# Designing a minibinder for a Nocardia DUF4913 protein

A lone leucine, set between a tyrosine and an aspartate, marks an acidic loop near the N-terminus of the DUF4913 domain-containing protein from Nocardia. That loop and parts of the neighboring helices formed the site for a 63-residue minibinder.

Target sequence, possibly one domain of the protein: MTTAKSTDDKQPDIYLDAGEWVDSWLAPALEGKFEGGGKGQVVCPEWFRHRMVALRMHALWREWEKANREDTMSSWWVYHFDAHARALFDAERGPMHNCTPEKHRTPGRVNPNQAPAGWFDQNESGPDYRVLSN

Starting design: GYYYFYFYIIRDDGEIVYARLRVVTDDDGDIIEATIYEYPADSPLGKKIEARLEYLARRRLKQ

The predicted pose of the binder on its target:
Amino acid sequence: MTTAKSTDDKQPDIYLDAGEWVDSWLAPALEGKFEGGGKGQVVCPEWFRHRMVALRMHALWREWEKANREDTMSSWWVYHFDAHARALFDAERGPMHNCTPEKHRTPGRVNPNQAPAGWFDQNESGPDYRVLSN
Amino acid sequence: GYYYFYFYIIRDDGEIVYARLRVVTDDDGDIIEATIYEYPADSPLGKKIEARLEYLARRRLKQ
Repeated sequence: MTTAKSTDDKQPDIYLDAGEWVDSWLAPALEGKFEGGGKGQVVCPEWFRHRMVALRMHALWREWEKANREDTMSSWWVYHFDAHARALFDAERGPMHNCTPEKHRTPGRVNPNQAPAGWFDQNESGPDYRVLSN
Repeated sequence: GYYYFYFYIIRDDGEIVYARLRVVTDDDGDIIEATIYEYPADSPLGKKIEARLEYLARRRLKQ
């Protein structure tokens, strides 16, 4: 009687989190992709310890849940997975490049210098970025 | 393989806690890892497990 909720609320996600999704769906779906090790790709066994990997896997999982509900999984592969995979799994340049399929290695940190005071404050001098060196 | 099971636990004081069992098997099907994770009913994951259990129960009643 008082349950006037839309149909959008009735089905929960298939998986509880990205970890369950990777274990149960993604890893099996990628069977054979990384065999041989010499194809320039790597997945760390503790991928979740790499912050960028964890964030992008979470995003992939969220889009996967939408694609599953909307029957748009082909678009998920082409527009979401392929782009992330190219960046994430690259054994030379990707965030897991220091790892092997069997062993996680702690990634390096980004250590930016402190910007000069006021560097990000706007002024009315325009878009000449060389002028903002003070 | 990886297998996930969901259930609730009723404690002695009547409190409901939601749980997830993660099971890992080797190629022969033998269990090599099994871990229970518990979540308070008012936590985000507890609410997700509750919703999952309700969804599965409603599907079963339609059969």

Every structure and outcome here was computed, and none was measured in a laboratory. The starting design had no reliable modeled position on the target. All edits were made to the binder, and each variant was built on the running best and compared with it.

## The binder's strands and helix

Modeling suggested that, with R20M, K48E and I49T together, the binder lost affinity for the target. These edits removed a positive charge from the second strand, reversed one on the helix and made its neighbor polar. Neither design docked convincingly, so contacts could not explain the loss, though a more negative binder plausibly suited this acidic site less well.

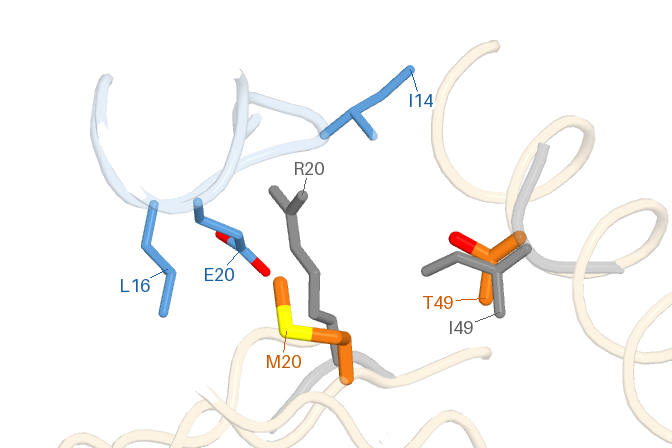
R20M and I49T near target I14, L16 and E20, with the old binder laid onto the new pose, old side chains in gray, new ones in orange and target residues in blue. These views use one predicted model apiece and draw its polar contacts as dashes; some don't hold up in repeat predictions, and the text doesn't count them.

In a word, the prediction for Y2F was neutral. The edit removed a hydroxyl from the first strand and kept the aromatic ring. The binder's placement remained uncertain, and the starting design stayed.

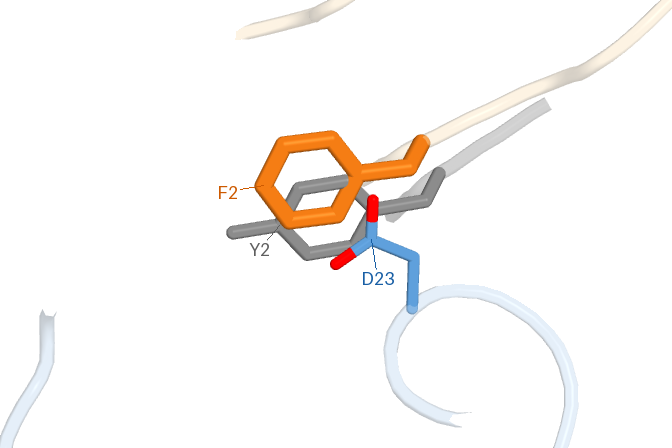
Y2F near target D23.

The bottom line on R20M alone was poorer predicted binding. There was still no dependable pose to inspect, but this variant isolated the cost of replacing the second-strand arginine. Methionine is long but uncharged, which suggested that the positive charge mattered.

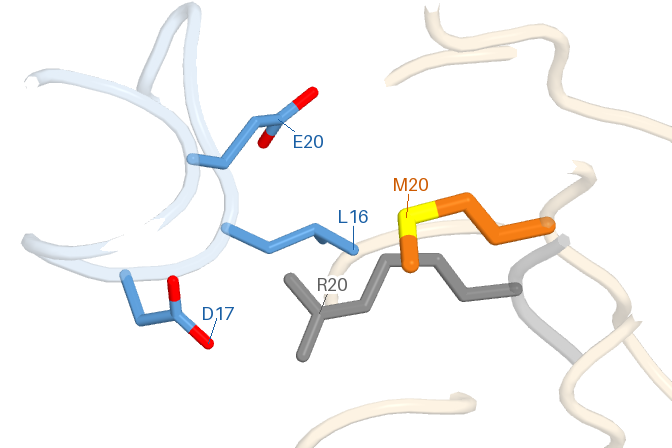
R20M near target L16, D17 and E20.

The binder with L45K was predicted to outbind the running best, and it now had a credible pose. The new lysine on the helix lay against target L16 and D17 and formed a salt bridge with D17. Lysine offers a hydrocarbon stem for packing and a charged tip for a carboxylate, whereas leucine could supply only the packing. L45K was carried forward.

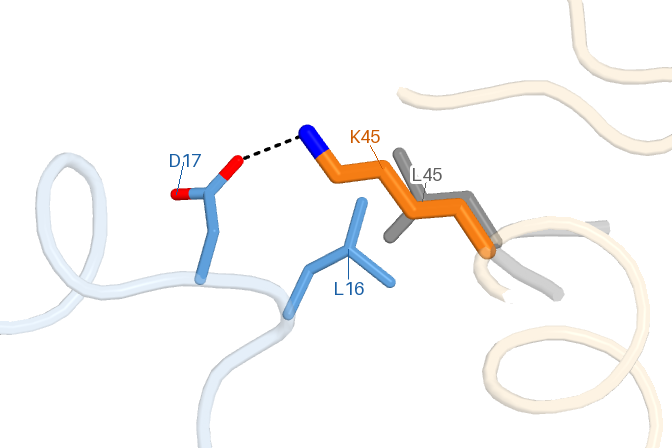
L45K beside target L16 and D17.

## Around the target's leucine and proline

For Y2E, R20M and A51Q together, predicted affinity was severely compromised, and the pose became unreliable. In the running best, binder Y2 rested on target D23, and binder A51 only grazed target P12. Binder R20 lay against target L16 and formed salt bridges with D17 and E20. Losing those bridges was a likely cause, given the earlier R20M result, but a glutamate near target D23 could also have hurt.

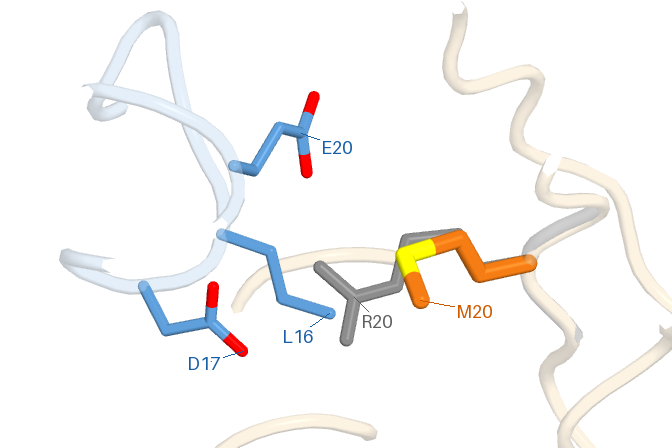
R20M near target L16, D17 and E20, with the variant laid onto the earlier design's pose.

The combination of Y6F, I49L and Y55K left predicted affinity greatly diminished, again without a trustworthy pose. Binder Y6 and I49 had both leaned on target L16, with Y6 also hydrogen bonding to target E20, while binder Y55 had covered target Q11 and P12. The variant removed a hydroxyl, reshaped a hydrophobic side chain and gave up a ring all at once, so no single edit could be blamed.

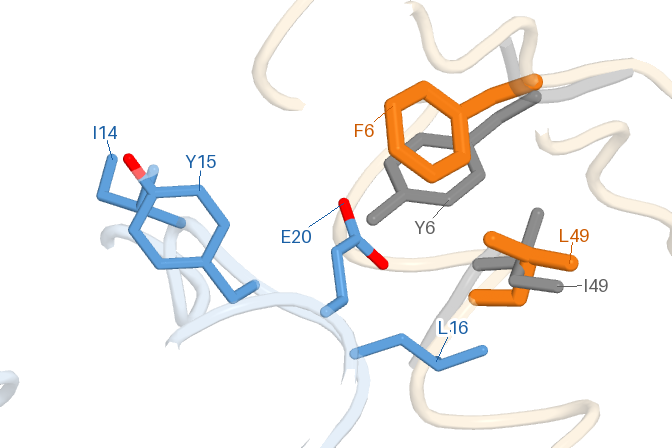
Y6F and I49L near target I14, Y15, L16 and E20, with the variant laid onto the earlier design's pose.

Upon Y55D, the modeled binder lost affinity for the target. The aspartate kept none of the tyrosine's hold on target Q11 and P12, and the pose shifted. Binder R52 gained a hydrogen bond to the backbone of target D13, but binder Y6 and Y39 came off target L16, and binder K48 lost its hydrogen bond to that leucine's backbone. A short, acidic side chain apparently could not replace a broad ring, and the effects reached well along the interface.

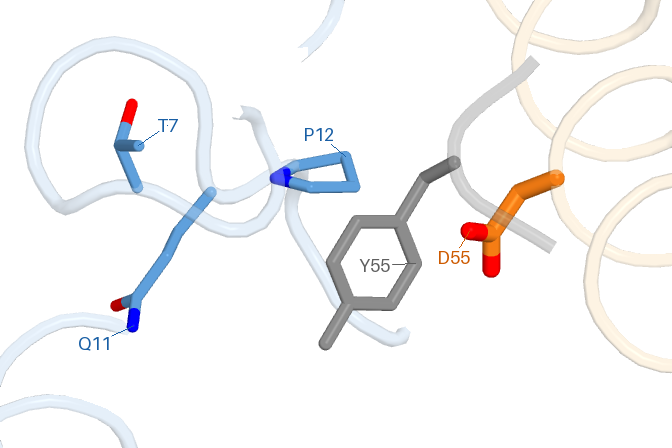
Y55D near target T7, Q11 and P12.

Taken together, Y2R, I49Y and Y55F were predicted to be worse, and the binder no longer docked with confidence. The original residues had met target D23, L16 and the Q11–P12 stretch, respectively. A tyrosine at binder position 49 may have crowded target L16, but the edits were not separated, and whether phenylalanine alone could serve at position 55 remained open.

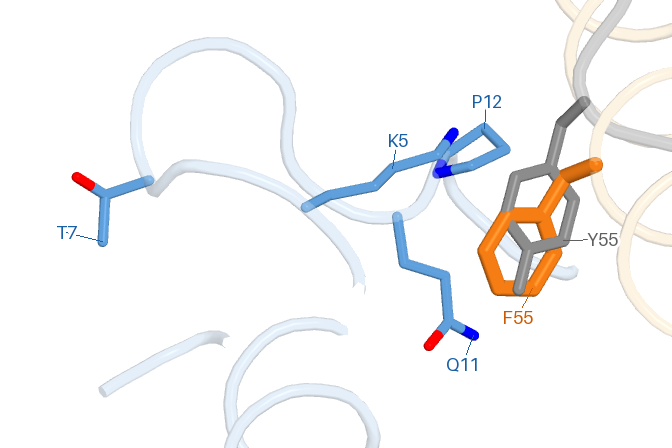
Y55F near target K5, T7, Q11 and P12.

For R52M, the result was improved predicted binding. The arginine on the helix had packed against target I14, with no salt bridge despite the acids nearby. Methionine instead reached target P12, D13, Y15 and L16. This part of the loop seemed to favor a flexible, nonpolar chain that could settle along it over another positive charge. R52M joined the running best.

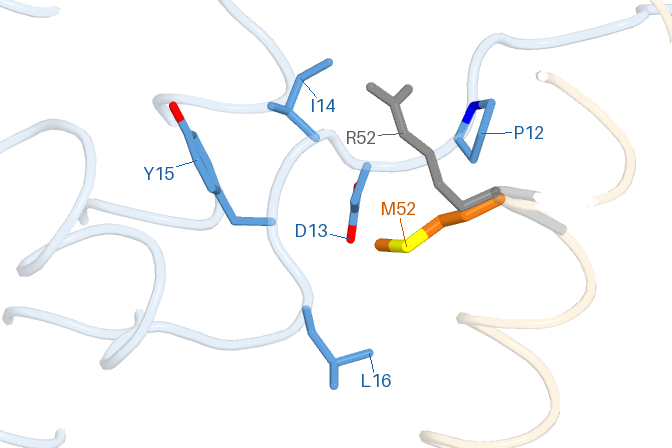
R52M among target P12, D13, I14, Y15 and L16.

The binder with A51E matched the running best in the prediction. Alanine and glutamate alike only brushed target P12, so this helix position appeared peripheral enough to tolerate an acid. The edit was not kept from this variant.

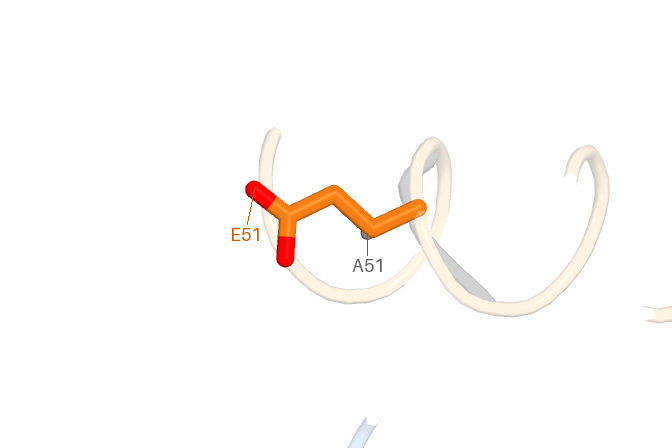
A51E, with the old binder laid onto the new pose and no target residue close enough to be drawn.

## The target's acids and the adjoining loop

With Y6K and P44E, predicted affinity improved. On the first strand, Y6 had packed on target L16 and hydrogen bonded to its backbone and to target E20. The lysine traded those contacts for a salt bridge with E20. Position 44, on the binder's helix, made no lasting target contact as either residue. The salt bridge was the visible explanation, although removing a proline might also have steadied the helix. Both edits were carried forward, with the credit undivided.

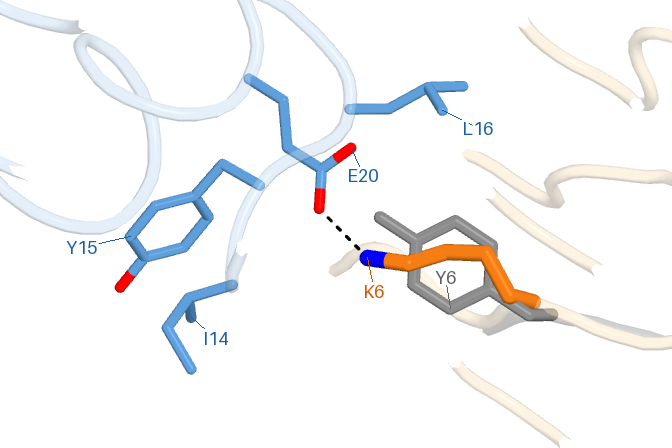
Y6K near target I14, Y15, L16 and E20.

Y55L diminished predicted affinity relative to the running best. Leucine still packed on target P12 but lost the tyrosine's contact with Q11. Together with Y55D, this suggested that the position needed breadth, and that hydrophobicity alone was not enough. Aromatic rings commonly stack well on proline, and tyrosine also spanned the neighboring residue.

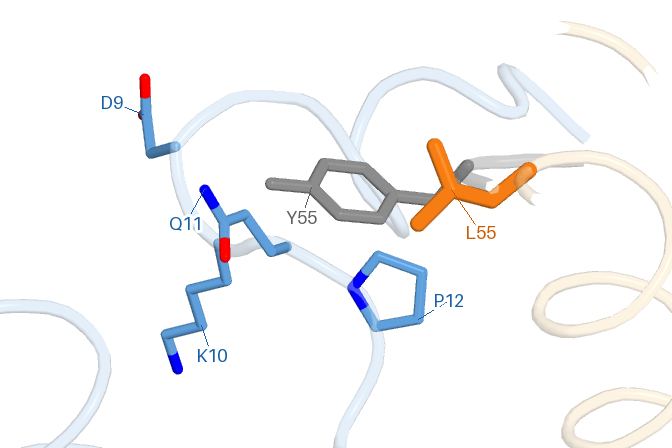
Y55L near target D9, K10, Q11 and P12.

Modeling indicated that M52I cost the binder affinity. Methionine had been seated against target P12, D13 and L16, whereas isoleucine made only glancing contact with those residues and I14. Both side chains are nonpolar, so shape was the likely difference: isoleucine is shorter and branches close to the backbone. M52 stayed.

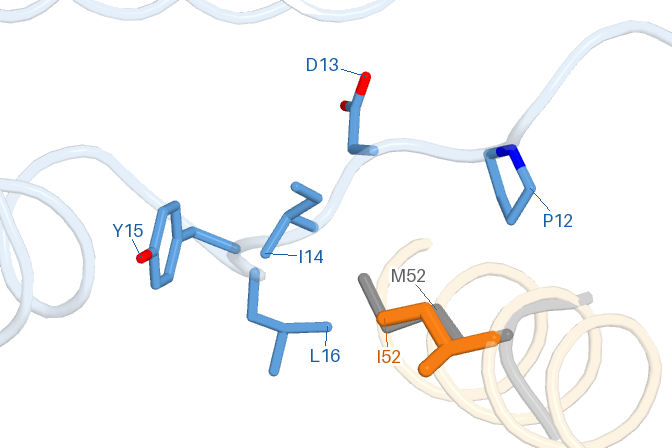
M52I near target P12, D13, I14, Y15 and L16.

The computed verdict on Y2V, E15D and A51E together was neutral. Valine packed on target D23 as the tyrosine had, suggesting that this contact did not require a ring. Binder position 15, on the second strand, had no steady partner before or after, and position 51 still only skimmed target P12. The running best was unchanged.

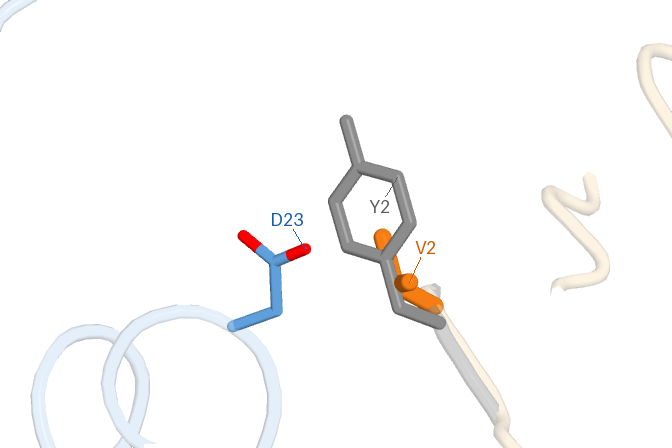
Y2V beside target D23.

K48W came down to much poorer predicted binding, with no reliable pose. The lysine on the helix had packed against target D13 and L16, formed a salt bridge with D13 and hydrogen bonded to the backbone of L16. It did so despite the like charge of target R62 close by. Tryptophan could not form the salt bridge, and its bulk may have been hard to accommodate.

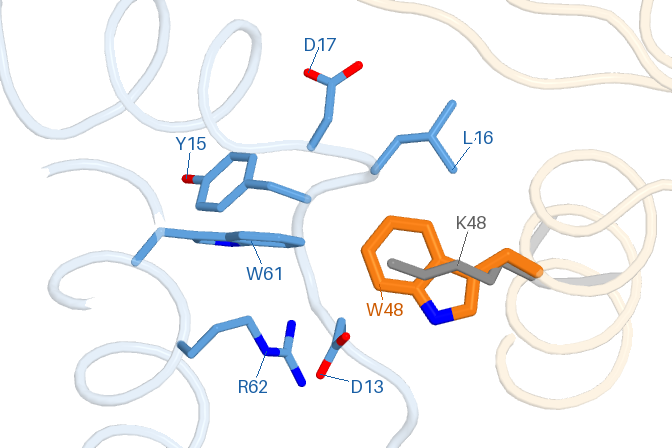
K48W near target D13, Y15, L16, D17, W61 and R62.

## Along the binder's helix and sheet

The binder with R58N was expected to bind about as well as the running best. The arginine, late in the helix, had only just reached target D8, and asparagine made no persistent contact. Merely placing a positive charge near an acid seemed to add little. The edit was not adopted.

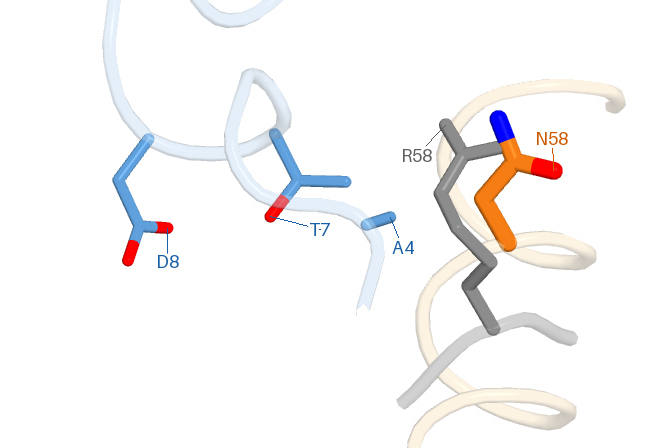
R58N near target A4, T7 and D8.

With R59K and K62I, predicted affinity was essentially unaltered. Binder position 59 had no steady target contact either way, and position 62 lost a faint touch on target D9. Elsewhere, a salt bridge between binder R22 and target D23 disappeared without an evident net cost. The end of the helix appeared to contribute little, and neither edit was kept.

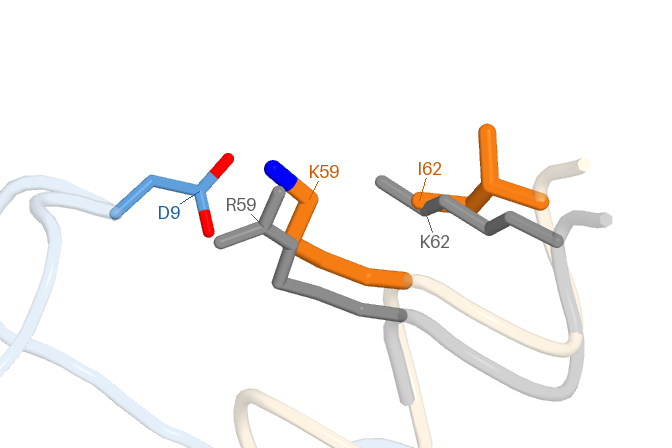
K62I and R59K, with target D9.

K48I left predicted affinity far below that of the running best, and the pose was again uncertain. Like tryptophan, isoleucine could not reproduce the lysine's salt bridge to target D13, and its side chain offered no hydrogen bond to the backbone of L16. Since a much smaller hydrophobic residue also fared so poorly, the missing charged tip was a better shared explanation than excess bulk.

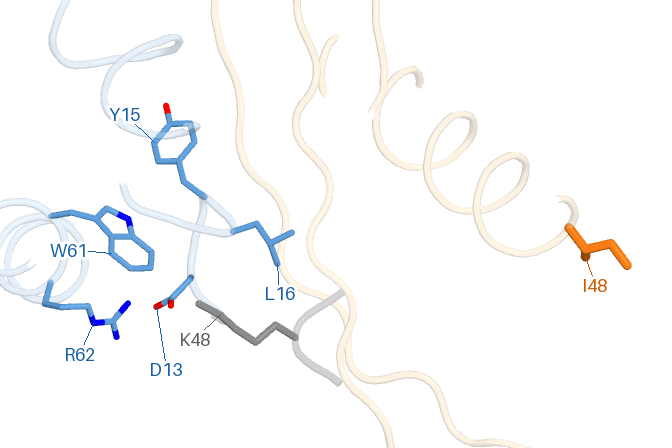
K48I near target D13, Y15, L16, W61 and R62, with the variant laid onto the earlier design's pose.

Modeling suggested that, with Y2V, Y37T and A51E, the binder gained affinity for the target. The contacts did not explain why. Position 2 still packed on target D23, position 51 still grazed target P12, and position 37, on the third strand, had no stable target contact. Y2V and A51E had been neutral alongside E15D, which hinted at Y37T, perhaps because threonine suits a strand. It was never tested alone, however, and all three edits were carried forward.

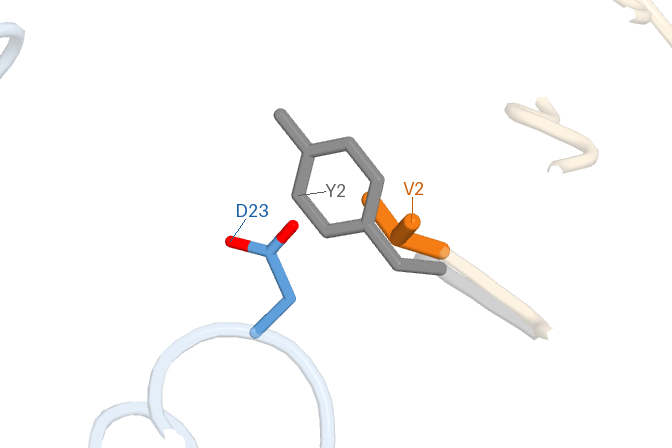
Y2V beside target D23.

## What this target wants from a binder

That last variant was the best overall, with a confidently modeled interface and far better predicted binding than the start. It carried Y2V, Y6K, Y37T, P44E, L45K, A51E and R52M.

Final design: GVYYFKFYIIRDDGEIVYARLRVVTDDDGDIIEATITEYPADSEKGKKIEEMLEYLARRRLKQ

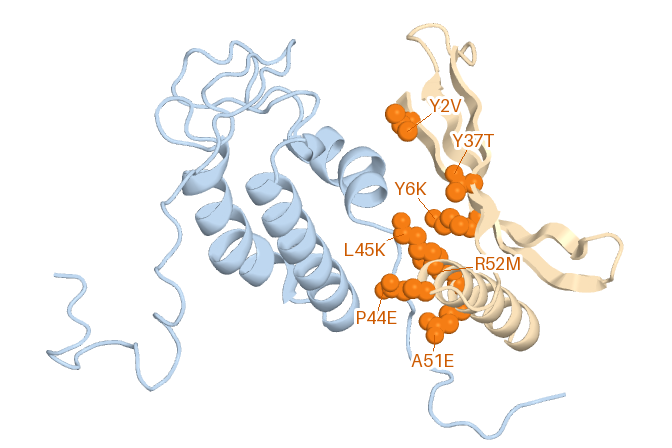
The whole final complex, with the target in pale blue, the binder in pale orange and the side chains that differ from the start as orange spheres.

The predictions favored a binder that surrounded target L16 and met the nearby acids with long, positive side chains. Binder R20, K45 and K48 each packed on that leucine while forming salt bridges: R20 with target D17 and E20, K45 with D17, and K48 with D13. Binder Y39 and I49 added packing on L16. Binder K6 also paired with target E20, and binder Y4 packed on E20 and D23 and hydrogen bonded to D23, though neither residue's contribution was isolated.

Around target P12, the predictions favored shape over charge. A flexible methionine suited binder position 52, and a broad tyrosine at position 55 covered target K10, Q11 and P12. Binder positions 51, 58, 59 and 62 tolerated the edits tried, and valine sufficed at position 2.

The edits to avoid, on this computed evidence, were hydrophobic replacements for binder K48 above all, and for R20. The predictions also disfavored leucine at position 45, arginine or isoleucine at 52, and aspartate or leucine at 55.